Side-chain changes in a nanobody directed at a Streptomyces alpha-amylase inhibitor

A site made largely of beta strands poses a problem of mixed chemistry: aromatic and aliphatic side chains lie beside hydroxyls, charges and backbone groups, and a binder has to cover the nonpolar parts while leaving the polar ones with partners. Here that problem was posed by the alpha-amylase inhibitor from Streptomyces, and the binder was a 122-residue nanobody. All structures and outcomes were computed, so each shift in binding is a prediction and none is a measurement.

Target sequence: MRRFMRSTIVVSVAALAVAASGSAQAESQDDAGSRLAAPDCVTFSADWRYTFVTNDCSDTLTVKVVYRDGTDVPCRLAPPKALITFPGYGTSGNEVLGVDVC

Starting nanobody: QVQLVESGGGSAQPGGSLRLSCAVSGSTSDIVAYGWFRQAPGKQRELVARIITPNGKKNYADSVKGRFTISRDNGWNTVYLQSNSLKPEDSAVYYCNVQTVDGYSLDLDDYWGQGTQVTVSS

Backbone model:
């Protein structure tokens, strides 16, 4: 039971839209009980030692790799054009299923 | 240790072409990305193009898509940047880069060449 909590804590500031010049919809990402697959502009390549993830999207994303055996890994920040790493699938029959946004 | 030597820089007219080369030697088995970055005066170094070794995927800066092509020879001893339709804003020092894994951490290490100047007349 991990991110189970709907951390709605960040929502309380909706009334203060005074100085925002960027039109960024800075929406706190709630985990609504479902994982969110990363956009198609995020790609990965995995071997038994490493999973390489690239963000070819225009936005900075926070992402994590999903494994068939449920291995949990910390989310990592991926700016535009970033190449970052996660653990590979190892030698015990695991598999990388994809990349989620956190 | 990885050693990188760039060549092929120089002057060009707008609309011209240059082909940059990077000779790669040393301990290359841990290289996971080969790339070109550039830095113009007063700007931060930016990615121009990259090849990801495991799957061959290429990434380009938006400003060079369709004009620049990264490639390599069969042995990964040389990485190229074919730079077509050059513009004055392409003027910069171009750096060859490789990124390596160390087998211990999830961090990538960077190796840099000394850089080669590209100057496009305005």
């Amino acid at each position: 039971m991990r991110r189970f909590m709907r951390s709605t804590i960040v929502v309380s500031v909706a009334a203060l839209a005074v100085a925002a010049s960027g039109s960024a919809q800075a929406e706190s990402q709630d985990d609504a009980g479902s994982r969110l697959a990363a956009p198609d502009c995020v790609t990965f390549s995995a071997d038994w030692r490493y999973t390489f993830v690239t963000n070819d999207c225009s936005d900075t994303l926070t992402v994590k790799v999903v494994y068939r055996d449920g291995t949990d890994v910390p989310c990592r920040l991926a700016p535009p054009k970033a190449l970052i790493t996660f653990p590979g699938y190892g030698t015990s029959g695991n598999e990388v299923l994809g990349v989620d946004v956190c | 240790q990885v050693q990188l030597v760039e060549s092929g820089g120089g002057s060009a007219q707008p609309g011209g072409s240059l082909r940059l080369s990077c000779a790669v030697s040393g301990s290359t088995s841990d290289i996971v990305a080969y790339g070109w970055f550039r830095q113009a005066p007063g700007k931060q170094r930016e990615l121009v193009a990259r090849i990801i070794t495991p799957n061959g995927k290429k990434n380009y800066a938006d400003s060079v898509k369709g004009r620049f092509t990264i490639s390599r020879d069969n042995g990964w001893n040389t990485v190229y940047l074919q730079s077509n339709s050059l513009k004055p804003e392409d003027s910069a020092v171009y750096y060859c880069n490789v990124q390596t894994v160390d087998g211990y951490s999830l961090d990538l290490d960077d190796y840099w060449g000394q850089g080669t100047q590209v100057t496009v007349s305005s």

Residues were numbered sequentially along each chain, without an antibody numbering scheme. In the starting model, the binder's CDR3 lay against target Y50, F52 and the stretch from L83 to P87. CDR2 covered target S45, F52, T54 and L83, with binder V32 of CDR1 also touching F52. Target K81 met binder L47, R50, Y60 and D62, the last through a salt bridge. Each round tested one mutation on the template, meaning the best design up to that point.

Round 1 tested L106E in CDR3, and predicted binding was weaker. The leucine had packed against target Y50, T85, F86 and P87, with a backbone hydrogen bond to T85. Glutamate kept that bond and formed a salt bridge with target R76, but the packing disappeared, as did the backbone bond from binder S105 to target Y50. An ion pair was apparently poor compensation for the leucine's fit, and the template was kept.

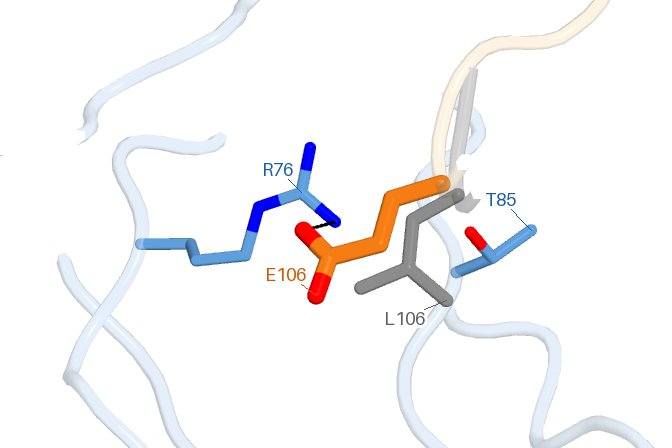
L106E beside target R76 and T85, with the old binder laid onto the new pose; in the close-ups the old side chain is gray, the new one orange and the target's residues blue. Only one of the repeated predictions is pictured each time, with dashes for its possible hydrogen bonds; some don't hold up in repeat predictions, and the text doesn't count them.

With N59R in round 2, predicted affinity fell sharply. This CDR2 asparagine had only grazed target T54 and D56. Arginine might seem a natural partner for the aspartate, but the variant could not be placed on the target with confidence, so no contacts were available to explain the loss.

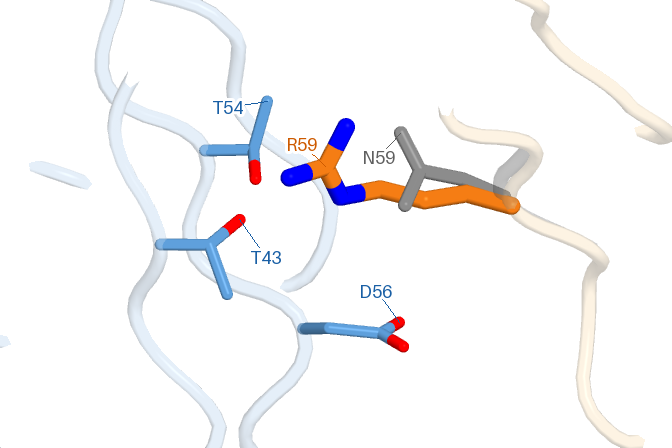
N59R near target T43, T54 and D56, with the variant laid onto the earlier design's pose.

Round 3 introduced D30N in CDR1, and predicted affinity rose. The aspartate had made only marginal contact with target R49, and the asparagine had no persistent target contact. Removing a negative charge near an arginine is not an obvious benefit, and the contacts did not account for it. D30N entered the template.

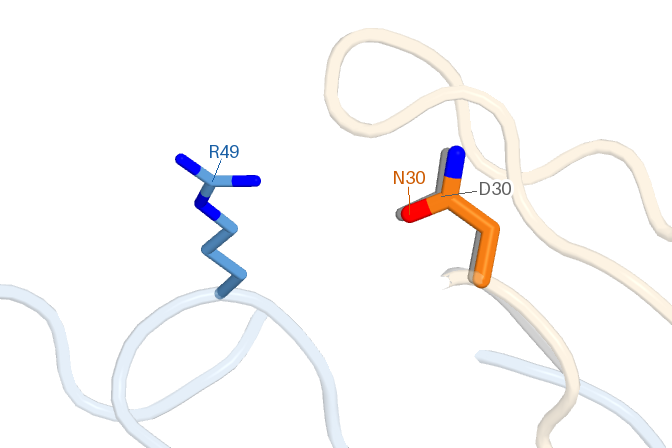
D30N and target R49.

G103E, in round 4, weakened predicted binding. The CDR3 glycine had hydrogen-bonded through its backbone to target Y50, whereas glutamate formed a salt bridge with target R49. The glycine's bond was lost, along with that from binder Y104 to Y50 and the packing of binder V101 on target F52 and binder N55 on target S45. Glycine tolerates backbone angles and close approaches that other residues do not, which the loop may have needed. It was retained.

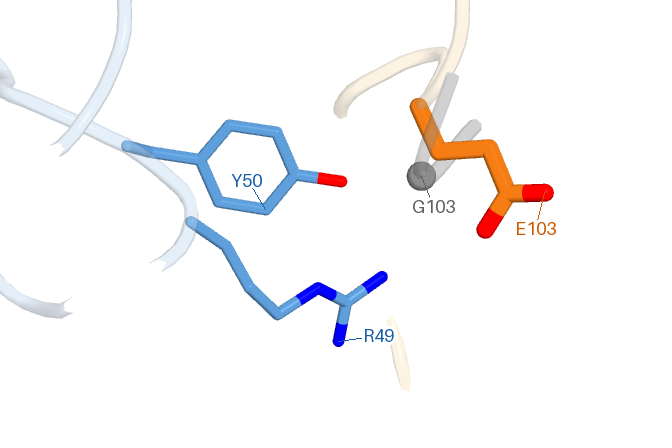
G103E with target R49 and Y50.

In round 5, D102M made predicted binding much weaker. The CDR3 aspartate had scarcely touched target Y50, and methionine found no lasting contact, yet binder Y104 and S105 both lost their backbone bonds to Y50. The aspartate may therefore have helped to shape the loop, a role that a flexible nonpolar chain would fill poorly.

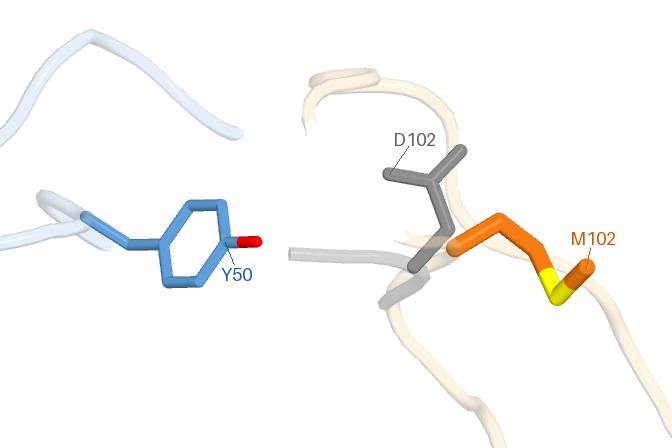
D102M near target Y50.

Round 6 tested P54V in CDR2, and predicted binding was stronger. Proline had packed on target F52; valine packed on both F52 and S45, while binder N55 gave up its own packing on S45. The branched side chain plausibly covered this part of the strands better, although releasing proline's constraint on the backbone could also have contributed. The template became D30N+P54V.

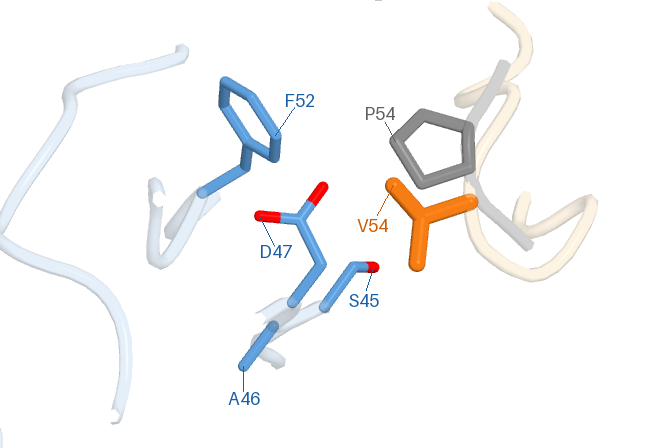
P54V with target S45, A46, D47 and F52.

Predicted affinity dropped steeply with S105W in round 7. The CDR3 serine had made a backbone hydrogen bond to target Y50, and tryptophan held no steady contact in its place. Binder V101 also came away from target F52, and binder L106 stopped packing on target T85. The large indole ring seemed to unsettle the loop without finding a surface of its own, and serine stayed.

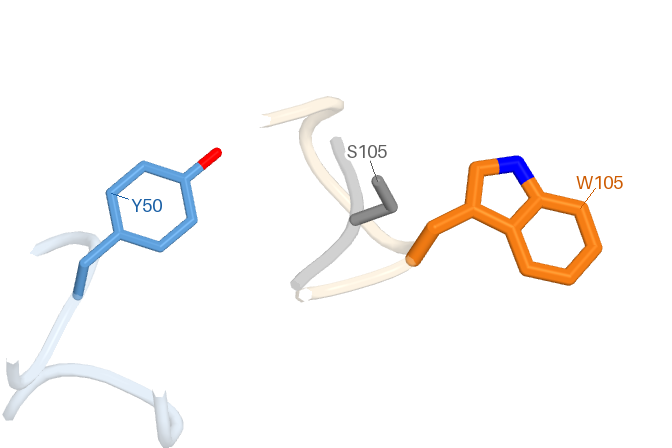
S105W near target Y50.

Round 8 tried L106I, which left predicted binding far weaker. Isoleucine preserved the backbone bond to target T85 but packed on target R76 instead of the Y50, T85, F86 and P87 patch. The contacts of binder V101 with target F52 and binder S105 with target Y50 were lost too. Since the two isomers differ in where they branch, the result suggested that this patch required a particular shape as well as nonpolar character.

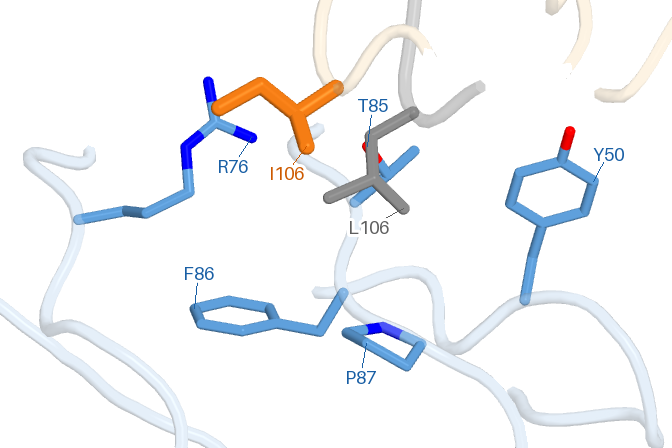
L106I among target Y50, R76, T85, F86 and P87.

D102S followed in round 9, with a large fall in predicted affinity. Serine did not maintain the aspartate's faint contact with target Y50, and the backbone bond from binder S105 to Y50 vanished. A small polar residue had thus fared much as methionine did, pointing to something specific to aspartate, perhaps its charge or its hydrogen bonding within the loop.

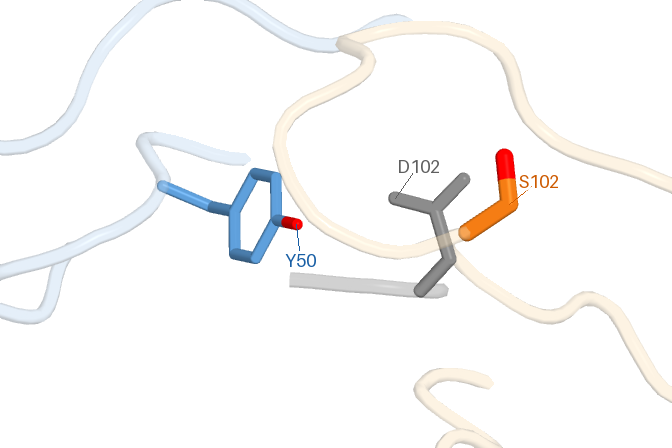
D102S near target Y50.

In round 10, L106W greatly weakened predicted binding. Tryptophan still packed on target Y50, F86 and P87, and its backbone bonded to R76 as well as T85, while binder D107 gained a salt bridge with R76. However, packing on T85 was lost, together with the contacts of binder V54, V101 and S105 with target S45, F52 and Y50, respectively. The larger ring probably fitted only at its neighbours' expense, and the template kept leucine.

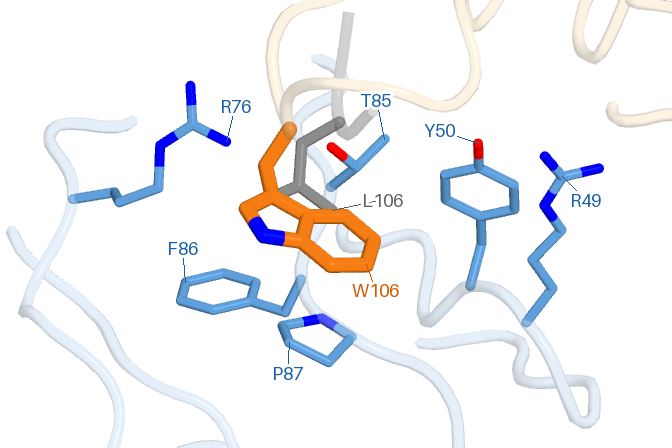
L106W with target R49, Y50, R76, T85, F86 and P87.

Round 11 tested V101I, and predicted affinity fell. Isoleucine packed on target Y50 and F52 just as the CDR3 valine had, but binder S105 lost its backbone bond to Y50. The extra carbon reached no new partner and may have nudged the loop out of position, so valine remained.

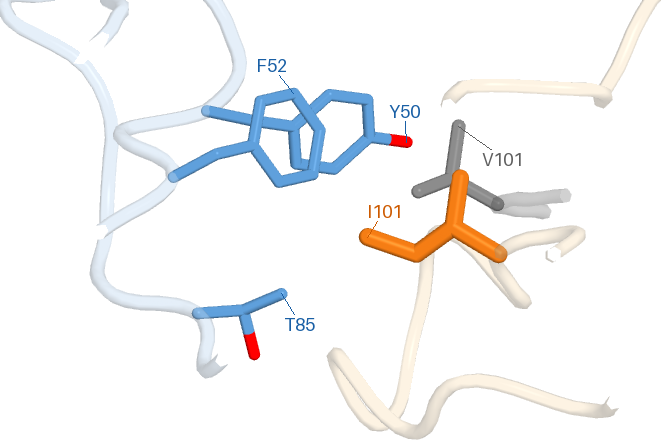
V101I with target Y50, F52 and T85.

V54L, in round 12, left predicted binding essentially unchanged. Leucine kept the valine's packing on target S45 and F52 and extended it to A46, while binder N55 lost a hydrogen bond to S45. The gain and the loss may have offset each other. This CDR2 position evidently had room for either aliphatic residue, and valine was kept.

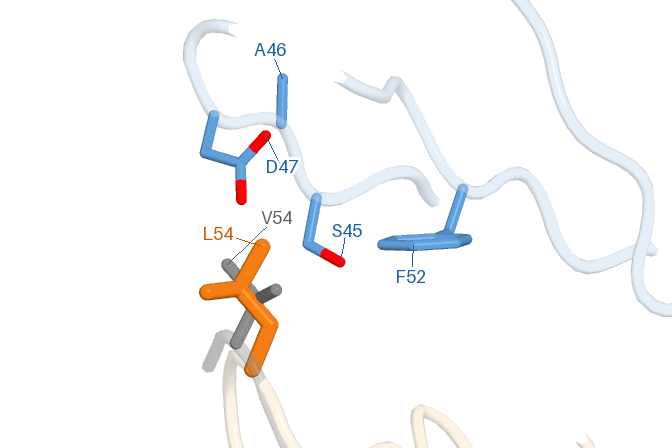
V54L with target S45, A46, D47 and F52.

Round 13 made G103W, and predicted binding was much weaker. In place of the glycine's backbone bond, tryptophan merely brushed target Y50. Binder V101 lost its packing on target F52, binder S105 its bond to target Y50 and binder L106 its packing on target T85, and binder D62 came near the like-charged target D56. Taken with G103E, this suggested that the loop accommodated long or bulky side chains poorly here.

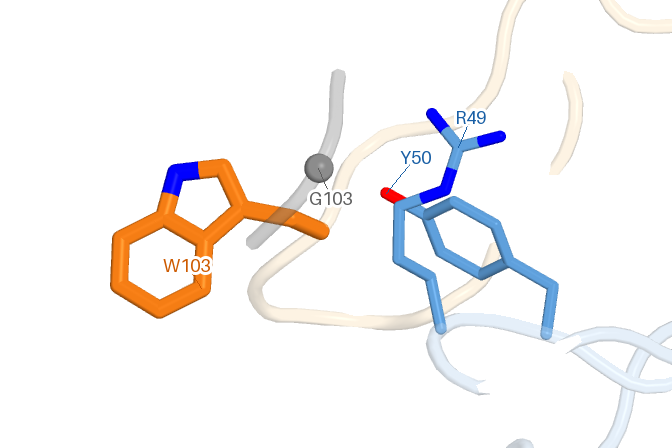
G103W with target R49 and Y50.

V32A in round 14 made little difference to predicted affinity. Alanine still packed on target F52, now joined by binder I52, while binder N30 hydrogen-bonded to target R49 and binder V54 reached target A46. Against this, binder G103 and S105 lost their backbone bonds to target Y50, and binder L106 lost its bond to target T85. Gains in CDR1 and CDR2 appeared to balance losses in CDR3, and the template stood.

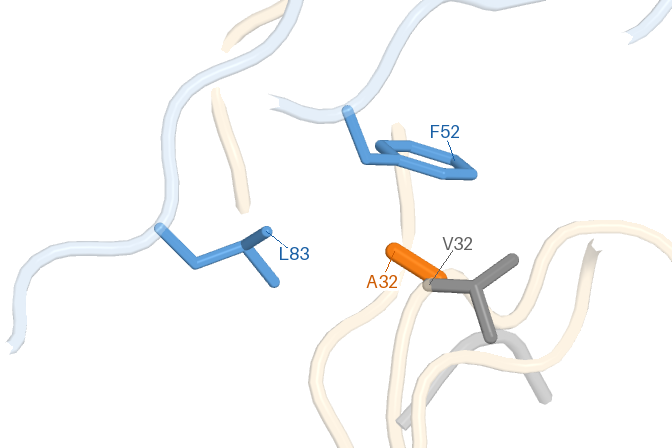
V32A with target F52 and L83.

With N55I in round 15, predicted affinity rose. The CDR2 asparagine had hydrogen-bonded to target S45; isoleucine instead packed on target F44, F52, V53 and T54, and the binder shifted on the target. Binder V54 exchanged packing on S45 for a backbone bond to it, while binder R50 lost its packing on target L83 and binder Y60 its backbone bond to target K81. Wider nonpolar contact may have helped in this pose, though its effect could not be separated from the shift. The template became D30N+P54V+N55I.

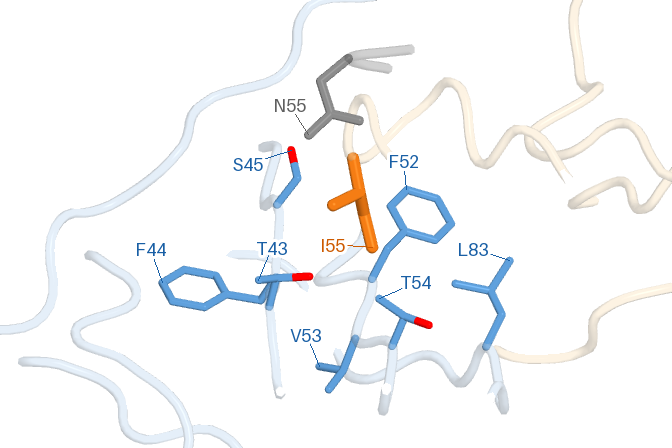
N55I with target T43, F44, S45, F52, V53, T54 and L83, the old binder laid onto the new pose.

Round 16 tested I55D, and predicted binding was stronger. The pose moved again, and aspartate gave up the isoleucine's packing to lie against target S45 and hydrogen-bond to it. Binder R50 and V54 regained their packing on target L83 and S45, respectively, and binder N59 settled on target T54. Binder I52 left T54, and V54 lost its backbone bond to S45. A carboxylate can accept a stronger hydrogen bond than an amide, which may explain its advantage over asparagine. Since isoleucine had also improved on asparagine, the position seemed to allow different solutions in different poses. D55 was carried forward.

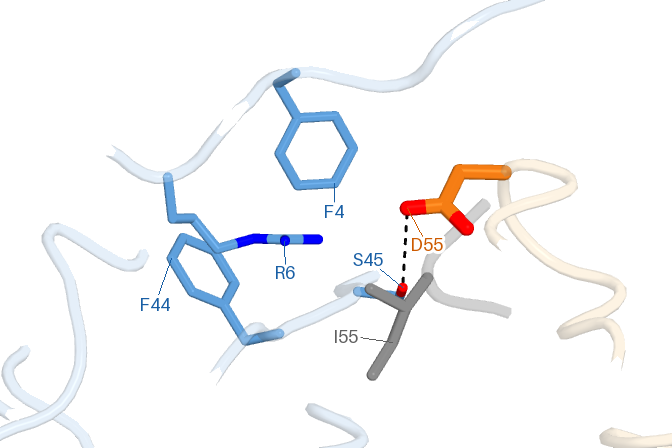
I55D with target F4, R6, F44 and S45, the old binder laid onto the new pose.

Round 17 applied L106W to this newer template, and predicted affinity fell, though less steeply than in round 10. Tryptophan retained the leucine's packing on target Y50, F86 and P87 and its backbone bond to T85, but again did not pack on T85. Binder Y104 and S105 lost their backbone bonds to target Y50, consistent with a ring too bulky for the loop's arrangement. Leucine was kept.

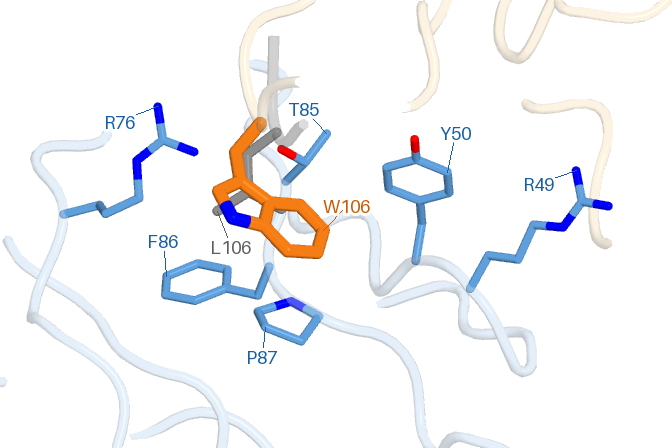
L106W on the newer template, with target R49, Y50, R76, T85, F86 and P87.

The best design overall came from round 16 and carried D30N+P54V+N55D. Its interface was modelled with confidence, and its predicted binding was far stronger than that of the starting nanobody.

Final nanobody: QVQLVESGGGSAQPGGSLRLSCAVSGSTSNIVAYGWFRQAPGKQRELVARIITVDGKKNYADSVKGRFTISRDNGWNTVYLQSNSLKPEDSAVYYCNVQTVDGYSLDLDDYWGQGTQVTVSS

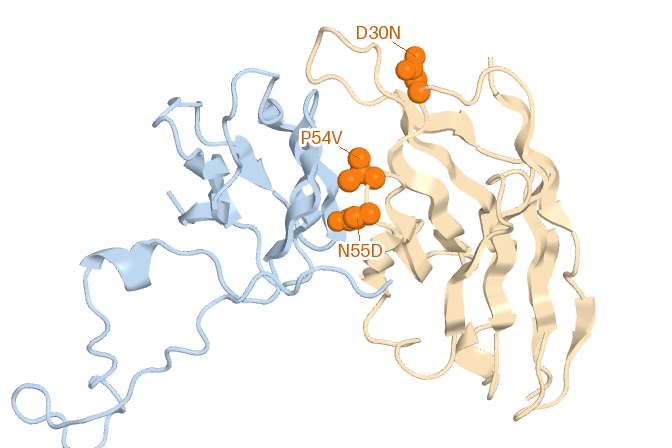
The whole final complex, with the target pale blue, the binder pale orange and the side chains that differ from the start as orange spheres.

For this target, the predictions favored a CDR3 that kept its fit around target Y50. That meant binder V101 against target Y50 and F52, backbone bonds from binder G103, Y104 and S105 to Y50, and leucine at 106 on the target's Y50, T85, F86 and P87 patch. Aspartate was preferred at binder position 102 despite its minimal contact. The favored changes lay outside this loop: valine or leucine at binder position 54 over target S45 and F52, aspartate at 55 to bond with target S45, and, for unclear reasons, asparagine at 30. Binder position 32 accepted either valine or alanine against target F52. The packing of binder R50, I52 and L108 on target L83, and the contacts of binder L47, R50, Y60 and D62 with target K81, completed the interface, although those binder residues were never varied. The predictions disfavored extra bulk in CDR3, altered branching at 106, arginine at 59, and glutamates that reached target R49 or R76 at the cost of the loop's packing and backbone bonds.